# Design review: a minibinder against an Escherichia coli superfamily I helicase

A tryptophan on a short helix was the most distinctive residue of this site, offering a broad aromatic face to the binder. Beyond it lay hydrophobic side chains from neighboring helices, edged by charged and polar residues. The target was an Escherichia coli protein from the superfamily I DNA and RNA helicases and helicase subunits, possibly a single domain of it.

Target sequence: MTEREQRFLRRLDRVTDTRQWRLCPQVRVADIVRVAPDRKSGSREWWQLFCLVSQWHCDVVITDRAGRIIAAVELDDRSHQELKRQRRDLLLEEVLKQAGIPLLRGDNEQQLTARVRAHLCAQRPEAAA

Starting design, a three-helix minibinder of 63 residues: QSALRLARKFLSPETARRFRSLYRALQRAMEGDADEAELREAIKEFVSFLFETAERLRRRARQ

Predicted complex (target, then binder):
């Protein structure tokens, strides 16, 4: 994880109510899809295979306290090394699209943080007794 | 090697062959000079195959 991504994660942490939400850095795409609401089933062997072919990680995944995935968050990179990452980003986008998982991405840390906050405000958990 | 070996282990021979073909086409597109349209098509085919296969395996498990 780059220094820029570490800084972004710290920014998210400061504005996220961690009593309600969990910020999970560097989550494997296969784990995101495995727990997606529309993809709850599948054989164990299939998910083992999916893990092998999707060794890609999402920068941050946000869950509720029960582990339900609320969103995936990607901070876009601008460096020359990014060409291979840009190609992986297209694959990630397609996987999350077919899994029905919201993807929040951008290259501006402050704007992306604000979008995450807005998304979480719309995703209120039920009150626990 | 691990992905192709695992696919052969639990997928039918026909499905494993299709997995190998699509996975190798994706790898070539990701590593080569494929234009964006070609890359997006290879991605869509592979990802659609993955989800379609997962759904077929899910239906089999429920029977």
């Amino acid at each position: 994880m780059t220094e820029r991504e570490q800084r972004f994660l710290r920014r998210l942490d400061r504005v996220t109510d961690t009593r309600q939400w969990r910020l999970c850095p560097q989550v494997r795409v296969a784990d995101i899809v495995r727990v997606a609401p529309d993809r709850k089933s599948g054989s164990r062997e299939w998910w083992q295979l999916f893990c092998l072919v999707s060794q890609w990680h999402c920068d941050v995944v946000i869950t509720d306290r029960a582990g339900r995935i609320i969103a995936a968050v990607e901070l876009d990179d601008r460096s020359h090394q990014e060409l291979k990452r840009q190609r992986r980003d297209l694959l990630l986008e397609e996987v999350l699209k077919q899994a029905g998982i919201p993807l929040l991405r951008g290259d501006n840390e402050q704007q992306l943080t604000a979008r995450v906050r807005a998304h979480l405000c719309a995703q209120r958990p039920e009150a626990a007794a | 090697q691990s992905a192709l070996r695992l696919a052969r282990k639990f997928l039918s021979p026909e499905t494993a062959r299709r997995f190998r073909s699509l996975y190798r086409a994706l790898q070539r597109a990701m590593e080569g000079d494929a234009d964006e349209a070609e890359l997006r098509e290879a991605i869509k085919e592979f990802v659609s195959f993955l989800f379609e296969t997962a759904e077929r395996l899910r239906r089999r498990a429920r029977q």

Nothing here was measured, and every structure and outcome is a computed prediction.

In the starting model, the binder's first helix lay against target E45, W46, Q48 and L49, and its second reached target V53 and R87. Its third ran from target R87 past E94 and Q98 to W46 and the loop at S41. Each candidate was compared with the parent sequence, meaning the best design up to that point. All substitutions were in the binder.

## F51M

F51M greatly reduced predicted binding. On the binder's third helix, F51 had rested against target V33, R39, V95, Q98 and A99, whereas methionine kept only Q98. Binder R58 also lost its packing against target S41. A flexible, narrow side chain probably could not span this largely hydrophobic patch as the ring had, and phenylalanine stayed.

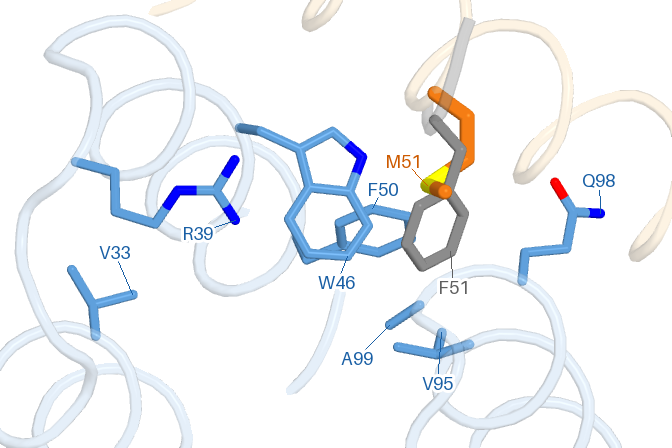
F51M, with the old side chain in gray, the new one in orange, and target residues including V33, V95, Q98 and A99 in blue. The close-ups each come from a single predicted structure, whose polar contacts are dashed; the discussion ignores those that don't recur across predictions.

## S2L

With S2L, predicted binding was essentially unchanged. Serine and leucine alike only grazed target L52 from the start of the first helix, so the added hydrophobic surface apparently found little to cover. Binder F51 lost target R39 and binder R58 lost its packing on target S41, suggesting that neither contact mattered much. The parent sequence was kept.

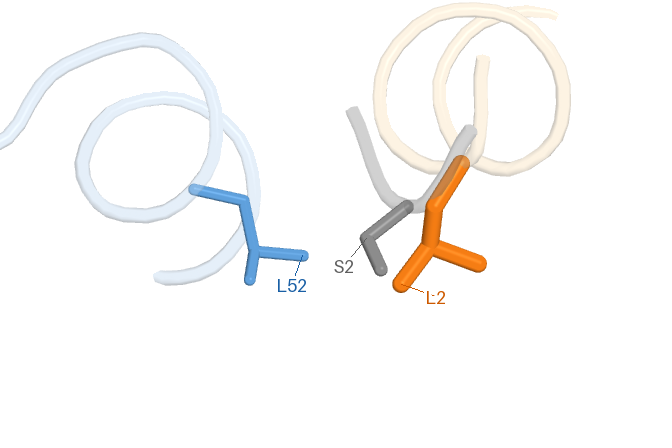
S2L beside target L52.

## E31Q + V47S

E31Q + V47S made the candidate far less likely to bind, by the model, and was dropped. Binder E31, ending the second helix, had only brushed target R87, while V47 on the third sat against target E94, V95 and Q98. The candidate could not be placed reliably on the target, leaving no new contacts to compare. A small hydroxyl replacing a packed valine seemed the likelier cause, though neither substitution was tested alone.

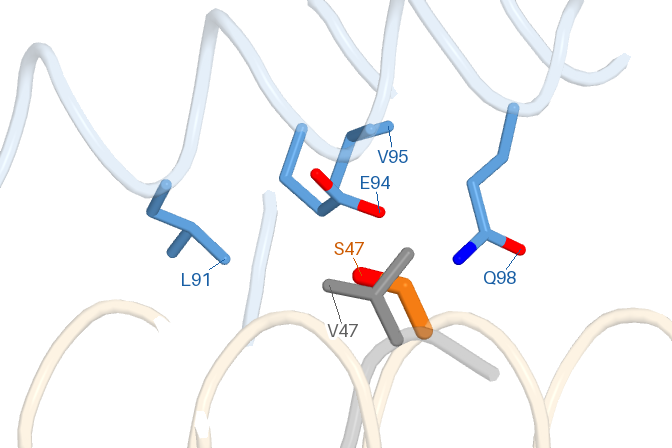
V47S with target L91, E94, V95 and Q98.

## E31A + I43L

The predicted effect of E31A + I43L was negative. Binder A31 had no stable partner, and L43 on the third helix met target L90, L91 and E94, just as isoleucine had. Binder R40 even gained a salt bridge to target E93. These contacts did not explain the decline, and neither substitution was kept.

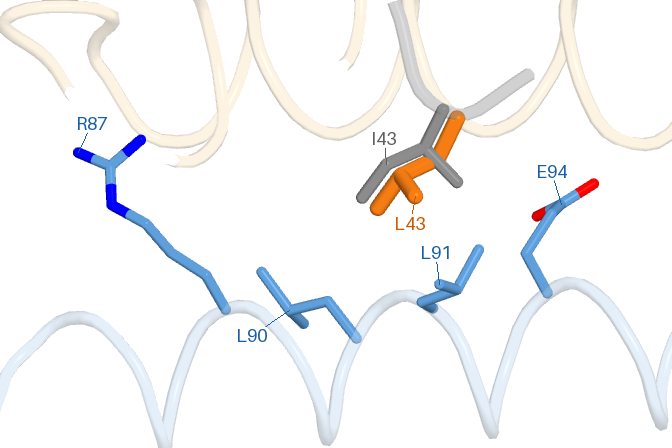
I43L with target R87, L90, L91 and E94.

## Y23I + L50N

For Y23I + L50N, predicted affinity decreased sharply. Binder Y23 on the second helix had leaned on target V53, which isoleucine scarcely reached. On the third helix, N50 retained leucine's contacts with target W46 and F50 and added hydrogen bonds to W46. Those bonds may not have repaid the cost of removing water from an amide beside aromatic rings, although looser packing at binder position 23 could also have contributed. The parent sequence stood.

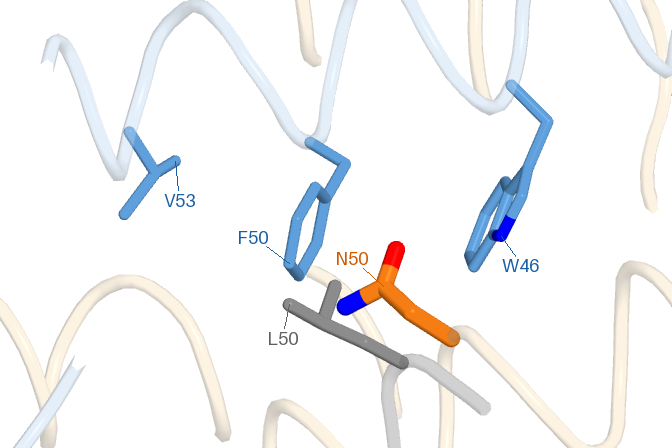
L50N with target W46, F50 and V53.

## M30F + T53V

M30F + T53V reduced predicted binding and was set aside. Late in the second helix, binder M30 had lain along target R87 and R88. Phenylalanine kept R87, including the backbone hydrogen bond, but exchanged R88 for target W56, and binder A29 lost its own backbone bond to R87. Binder position 53 touched target W46 as either threonine or valine. The rigid ring may have disturbed the fit around the arginine, but its effect was not isolated.

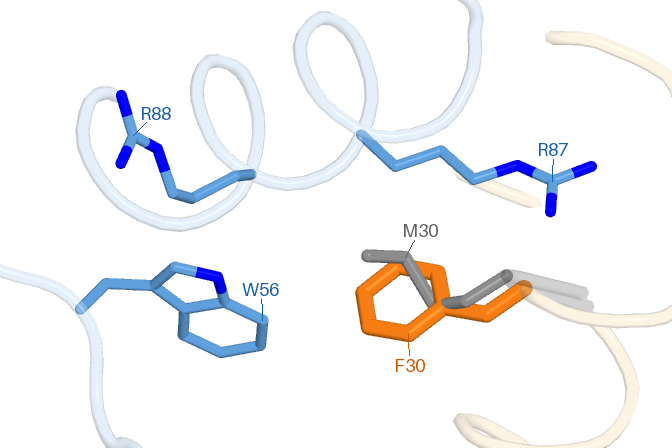
M30F with target W56, R87 and R88.

## F10I + S48T

F10I + S48T improved predicted binding, and both entered the parent sequence. On the first helix, binder I10 kept target E45 and L49 but gave up phenylalanine's contact with W46. On the third, T48 hydrogen-bonded to target Q98 as serine had, while binder F51 lost target R39. No new contact accounted for the gain. Less crowding near the tryptophan, or a better-oriented hydroxyl on the branched threonine, were possible reasons.

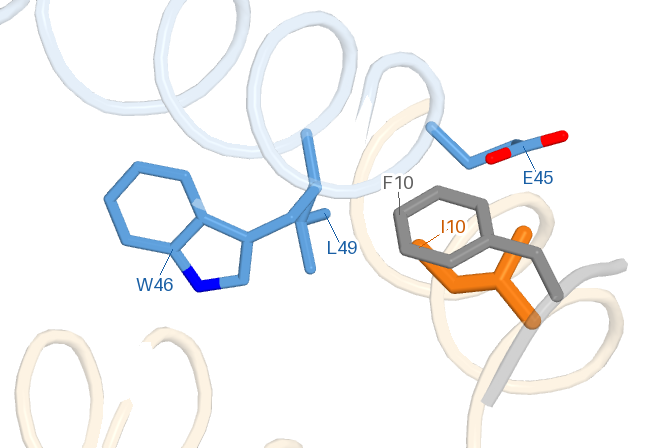
F10I with target E45, W46 and L49.

## L57H

L57H left predicted affinity about where it had been. Late in the third helix, histidine preserved leucine's packing against target W46 and added a hydrogen bond to target S43, while binder T53 gained one to W46. Such bonds probably did little more than replace bonds to water, and the substitution was not carried forward.

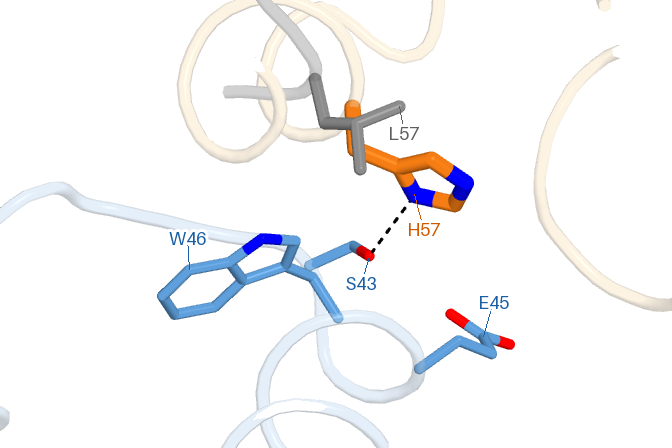
L57H with target S43, E45 and W46.

## S2Y + V47A

S2Y + V47A had a strongly negative predicted effect and was discarded. Binder Y2 found no lasting contact. A47 only skimmed target E94 and Q98 and no longer reached V95. Since leucine at binder position 2 had been neutral and the earlier candidate carrying V47S had also fared badly, lost bulk at position 47 was the more plausible cause.

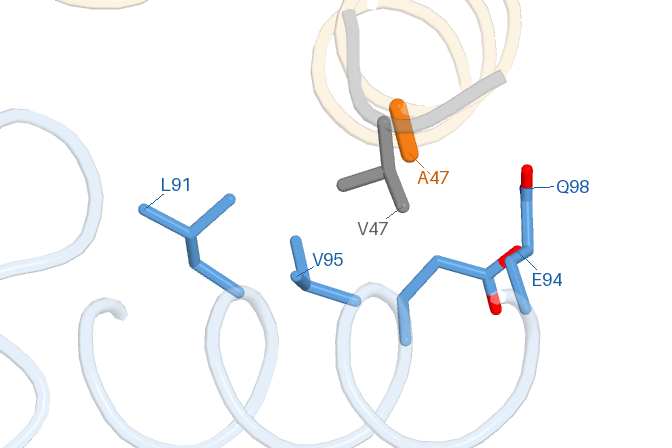
V47A with target L91, E94, V95 and Q98.

## R58A

With R58A, predicted affinity increased, and the candidate became the parent sequence. Near the end of the third helix, binder R58 had by then made only glancing contact with target S41, whereas alanine settled against it. Binder A29 lost its backbone hydrogen bond to target R87. A small, helix-favoring residue probably fitted better beside this loop, and removing a positive charge near target R39 and K40 may also have helped.

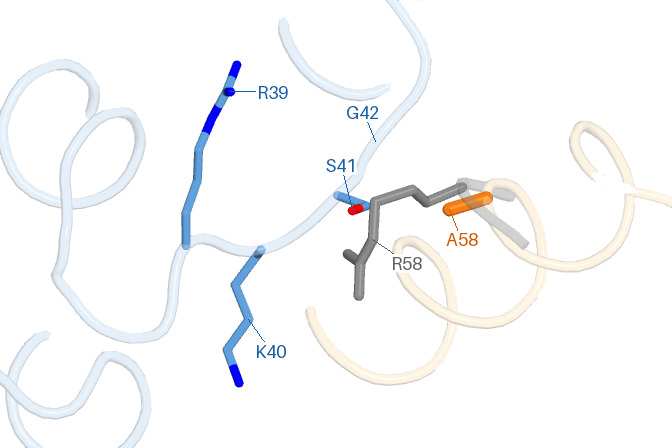
R58A with target R39, K40, S41 and G42.

## L39A + A54G

L39A + A54G made the design more likely to bind, by the model, and both were carried forward. Each trimmed the third helix: A39 kept target R87 but lost L90, and G54 only brushed target S41, G42 and W46, where alanine had packed on W46. Elsewhere, binder L26 and M30 gained target L91, and the backbone hydrogen bond to target R87 passed from binder M30 to A29. The smaller residues may have let the helices settle differently, though their separate contributions were unknown.

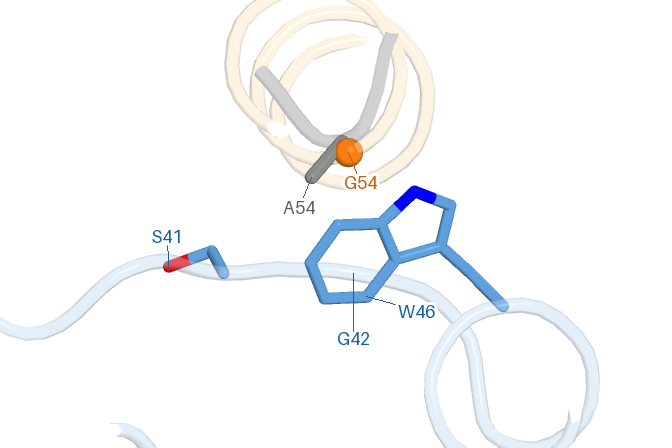
A54G with target S41, G42 and W46.

## L26A + F51W

After L26A + F51W, predicted binding was reduced. Binder A26 lost leucine's contact with target L91. In the parent sequence, binder F51 lay among target V33, K40, W46, F50 and Q98; tryptophan exchanged K40 for R39 and W47, while binder L50 stopped packing on target W46. The larger ring may have displaced its neighbor, or the shortened second-helix residue may have left a gap. Neither was retained.

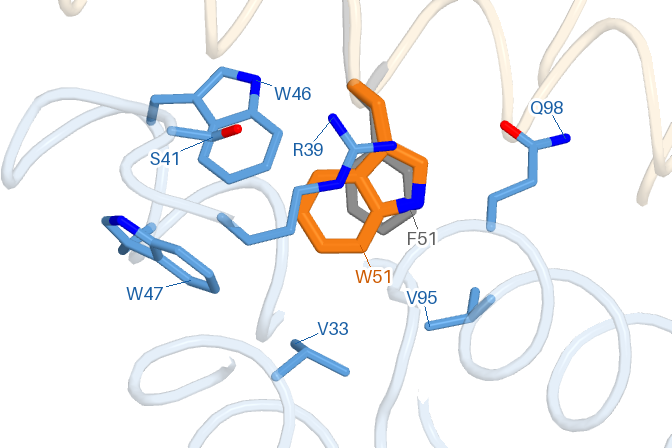
F51W with target residues including V33, R39, W46, W47 and Q98.

## Y23E + V47Y

The predicted effect of Y23E + V47Y was roughly neutral, so the parent sequence remained. Binder E23 hardly reached target V53. Y47 left target E94 and Q98, kept V95, reached F50 and L91, and hydrogen-bonded to target S54 and the V53 backbone. Binder F19 and T48 gained contacts, while I10 and L26 lost some. Position 47 evidently had room for a larger residue, whose gains may have offset losses elsewhere.

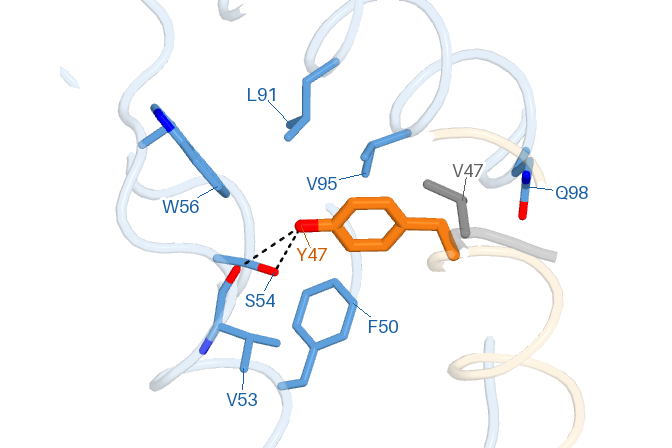
V47Y with target residues including F50, V53, S54, L91 and V95.

## F46I + G54L

F46I + G54L decreased predicted affinity and was not kept. Binder I46 touched target V53 as phenylalanine had. L54 pressed against target K40, W46 and W47, while binder F51 lost K40 and W46 and gained A99. Binder M30 also lost target L91, although F19 and L50 gained target V53. Leucine may have taken space that the F51 ring used better, but a cost from F46I could not be excluded.

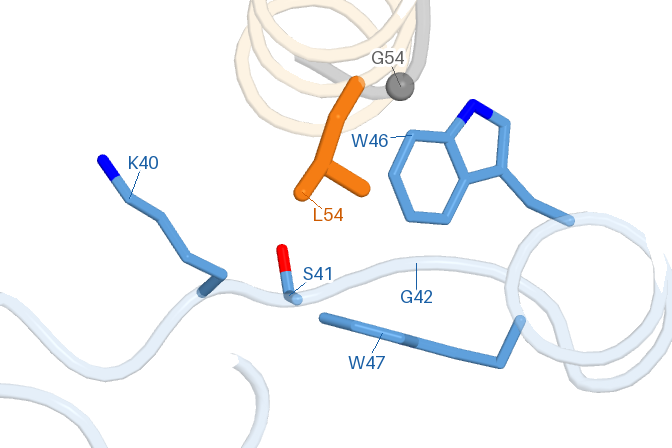
G54L with target K40, S41, G42, W46 and W47.

## A7L + K44N

With A7L + K44N, predicted binding was greatly reduced, and the pair was dropped. On the first helix, L7 made fuller contact with target L49 than alanine had. On the third, N44 replaced lysine's packing against target E94 with a hydrogen bond. Binder F51 traded target W46 for A99, and binder A58 lost target S41. Removing a long, positive side chain beside a glutamate may have been costly, or the added leucine may have shifted the binder.

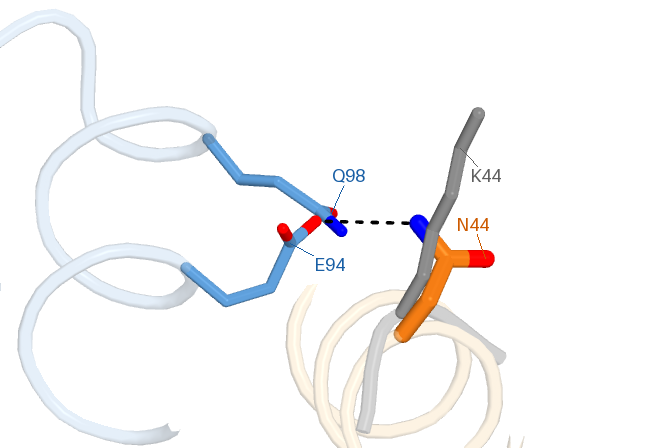
K44N with target E94 and Q98.

## L6I + R62A

L6I + R62A left predicted binding effectively unchanged. Binder I6 kept target Q48 and L49 but lost L52, and A62, near the chain's end, gave up arginine's faint contact with target S41. Binder L50 replaced I10 as a partner for target L49. Both positions appeared to tolerate these changes, and the parent sequence was retained.

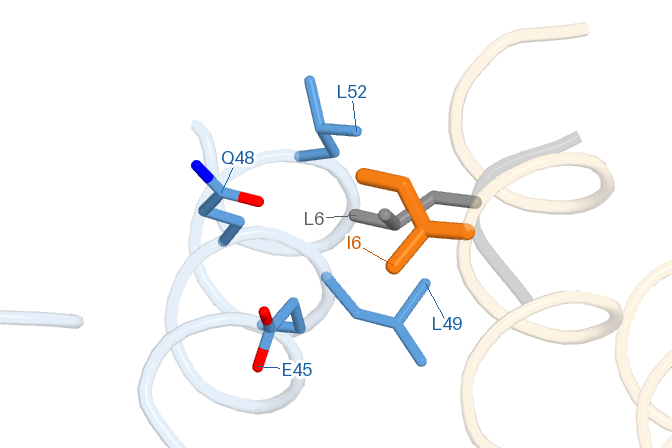
L6I with target E45, Q48, L49 and L52.

## R40A + L50Q

R40A + L50Q left the candidate less likely to bind, by the model, and was not adopted. Binder A40 lost arginine's packing against target L90. Q50 kept target F50 and the backbone hydrogen bond to W46 but no longer packed on that tryptophan. Binder F51 lost target K40, W46 and F50 while gaining A99. As with asparagine, an amide at binder position 50 seemed poorly suited to this aromatic surface, though both had been tested alongside another substitution.

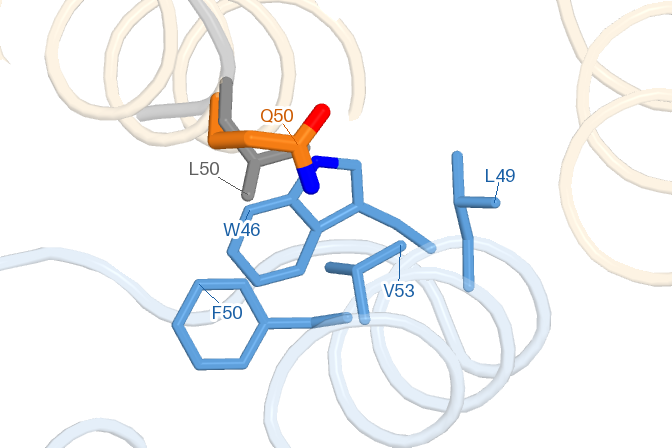
L50Q with target W46, L49, F50 and V53.

## F10I + L39A + S48T + A54G + R58A

The best design combined these substitutions, and its predicted binding was greatly improved over the start, with a confidently modelled interface.

Final sequence: QSALRLARKILSPETARRFRSLYRALQRAMEGDADEAEAREAIKEFVTFLFETGERLARRARQ

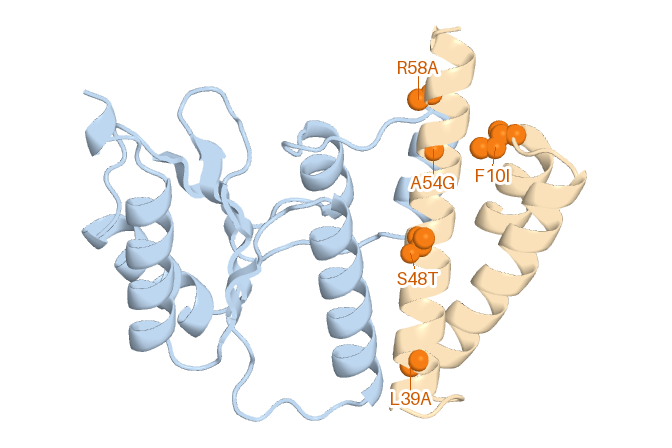
The whole final complex, with the target in pale blue, the binder in pale orange, and side chains that differ from the start as orange spheres.

The predictions favored an interface carried by the binder's third helix. They preferred leucine at position 50 against target W46 and F50, and phenylalanine at 51 among target V33, W46, F50 and Q98. Position 47 appeared to need at least valine's bulk near target V95, with tyrosine tolerated alongside Y23E. Binder I43 covered target L90 and L91, K44 lay beside target E94, and T48 hydrogen-bonded to target Q98. From the second helix, Y23 met target V53, while L26 and M30 met target L91.

Beside the target loop at S41, the predictions favored small residues, most clearly alanine at binder position 58 and, together with alanine at 39, glycine at 54. They went against methionine at 51 and, on the weaker evidence of paired substitutions, against tryptophan at 51, serine or alanine at 47, amides at 50, leucine at 54, phenylalanine at 30 and asparagine at 44. Extra hydrogen bonds brought no dependable predicted gain, and the favored binder combined close hydrophobic packing at the center with room for the target's loop at the edge.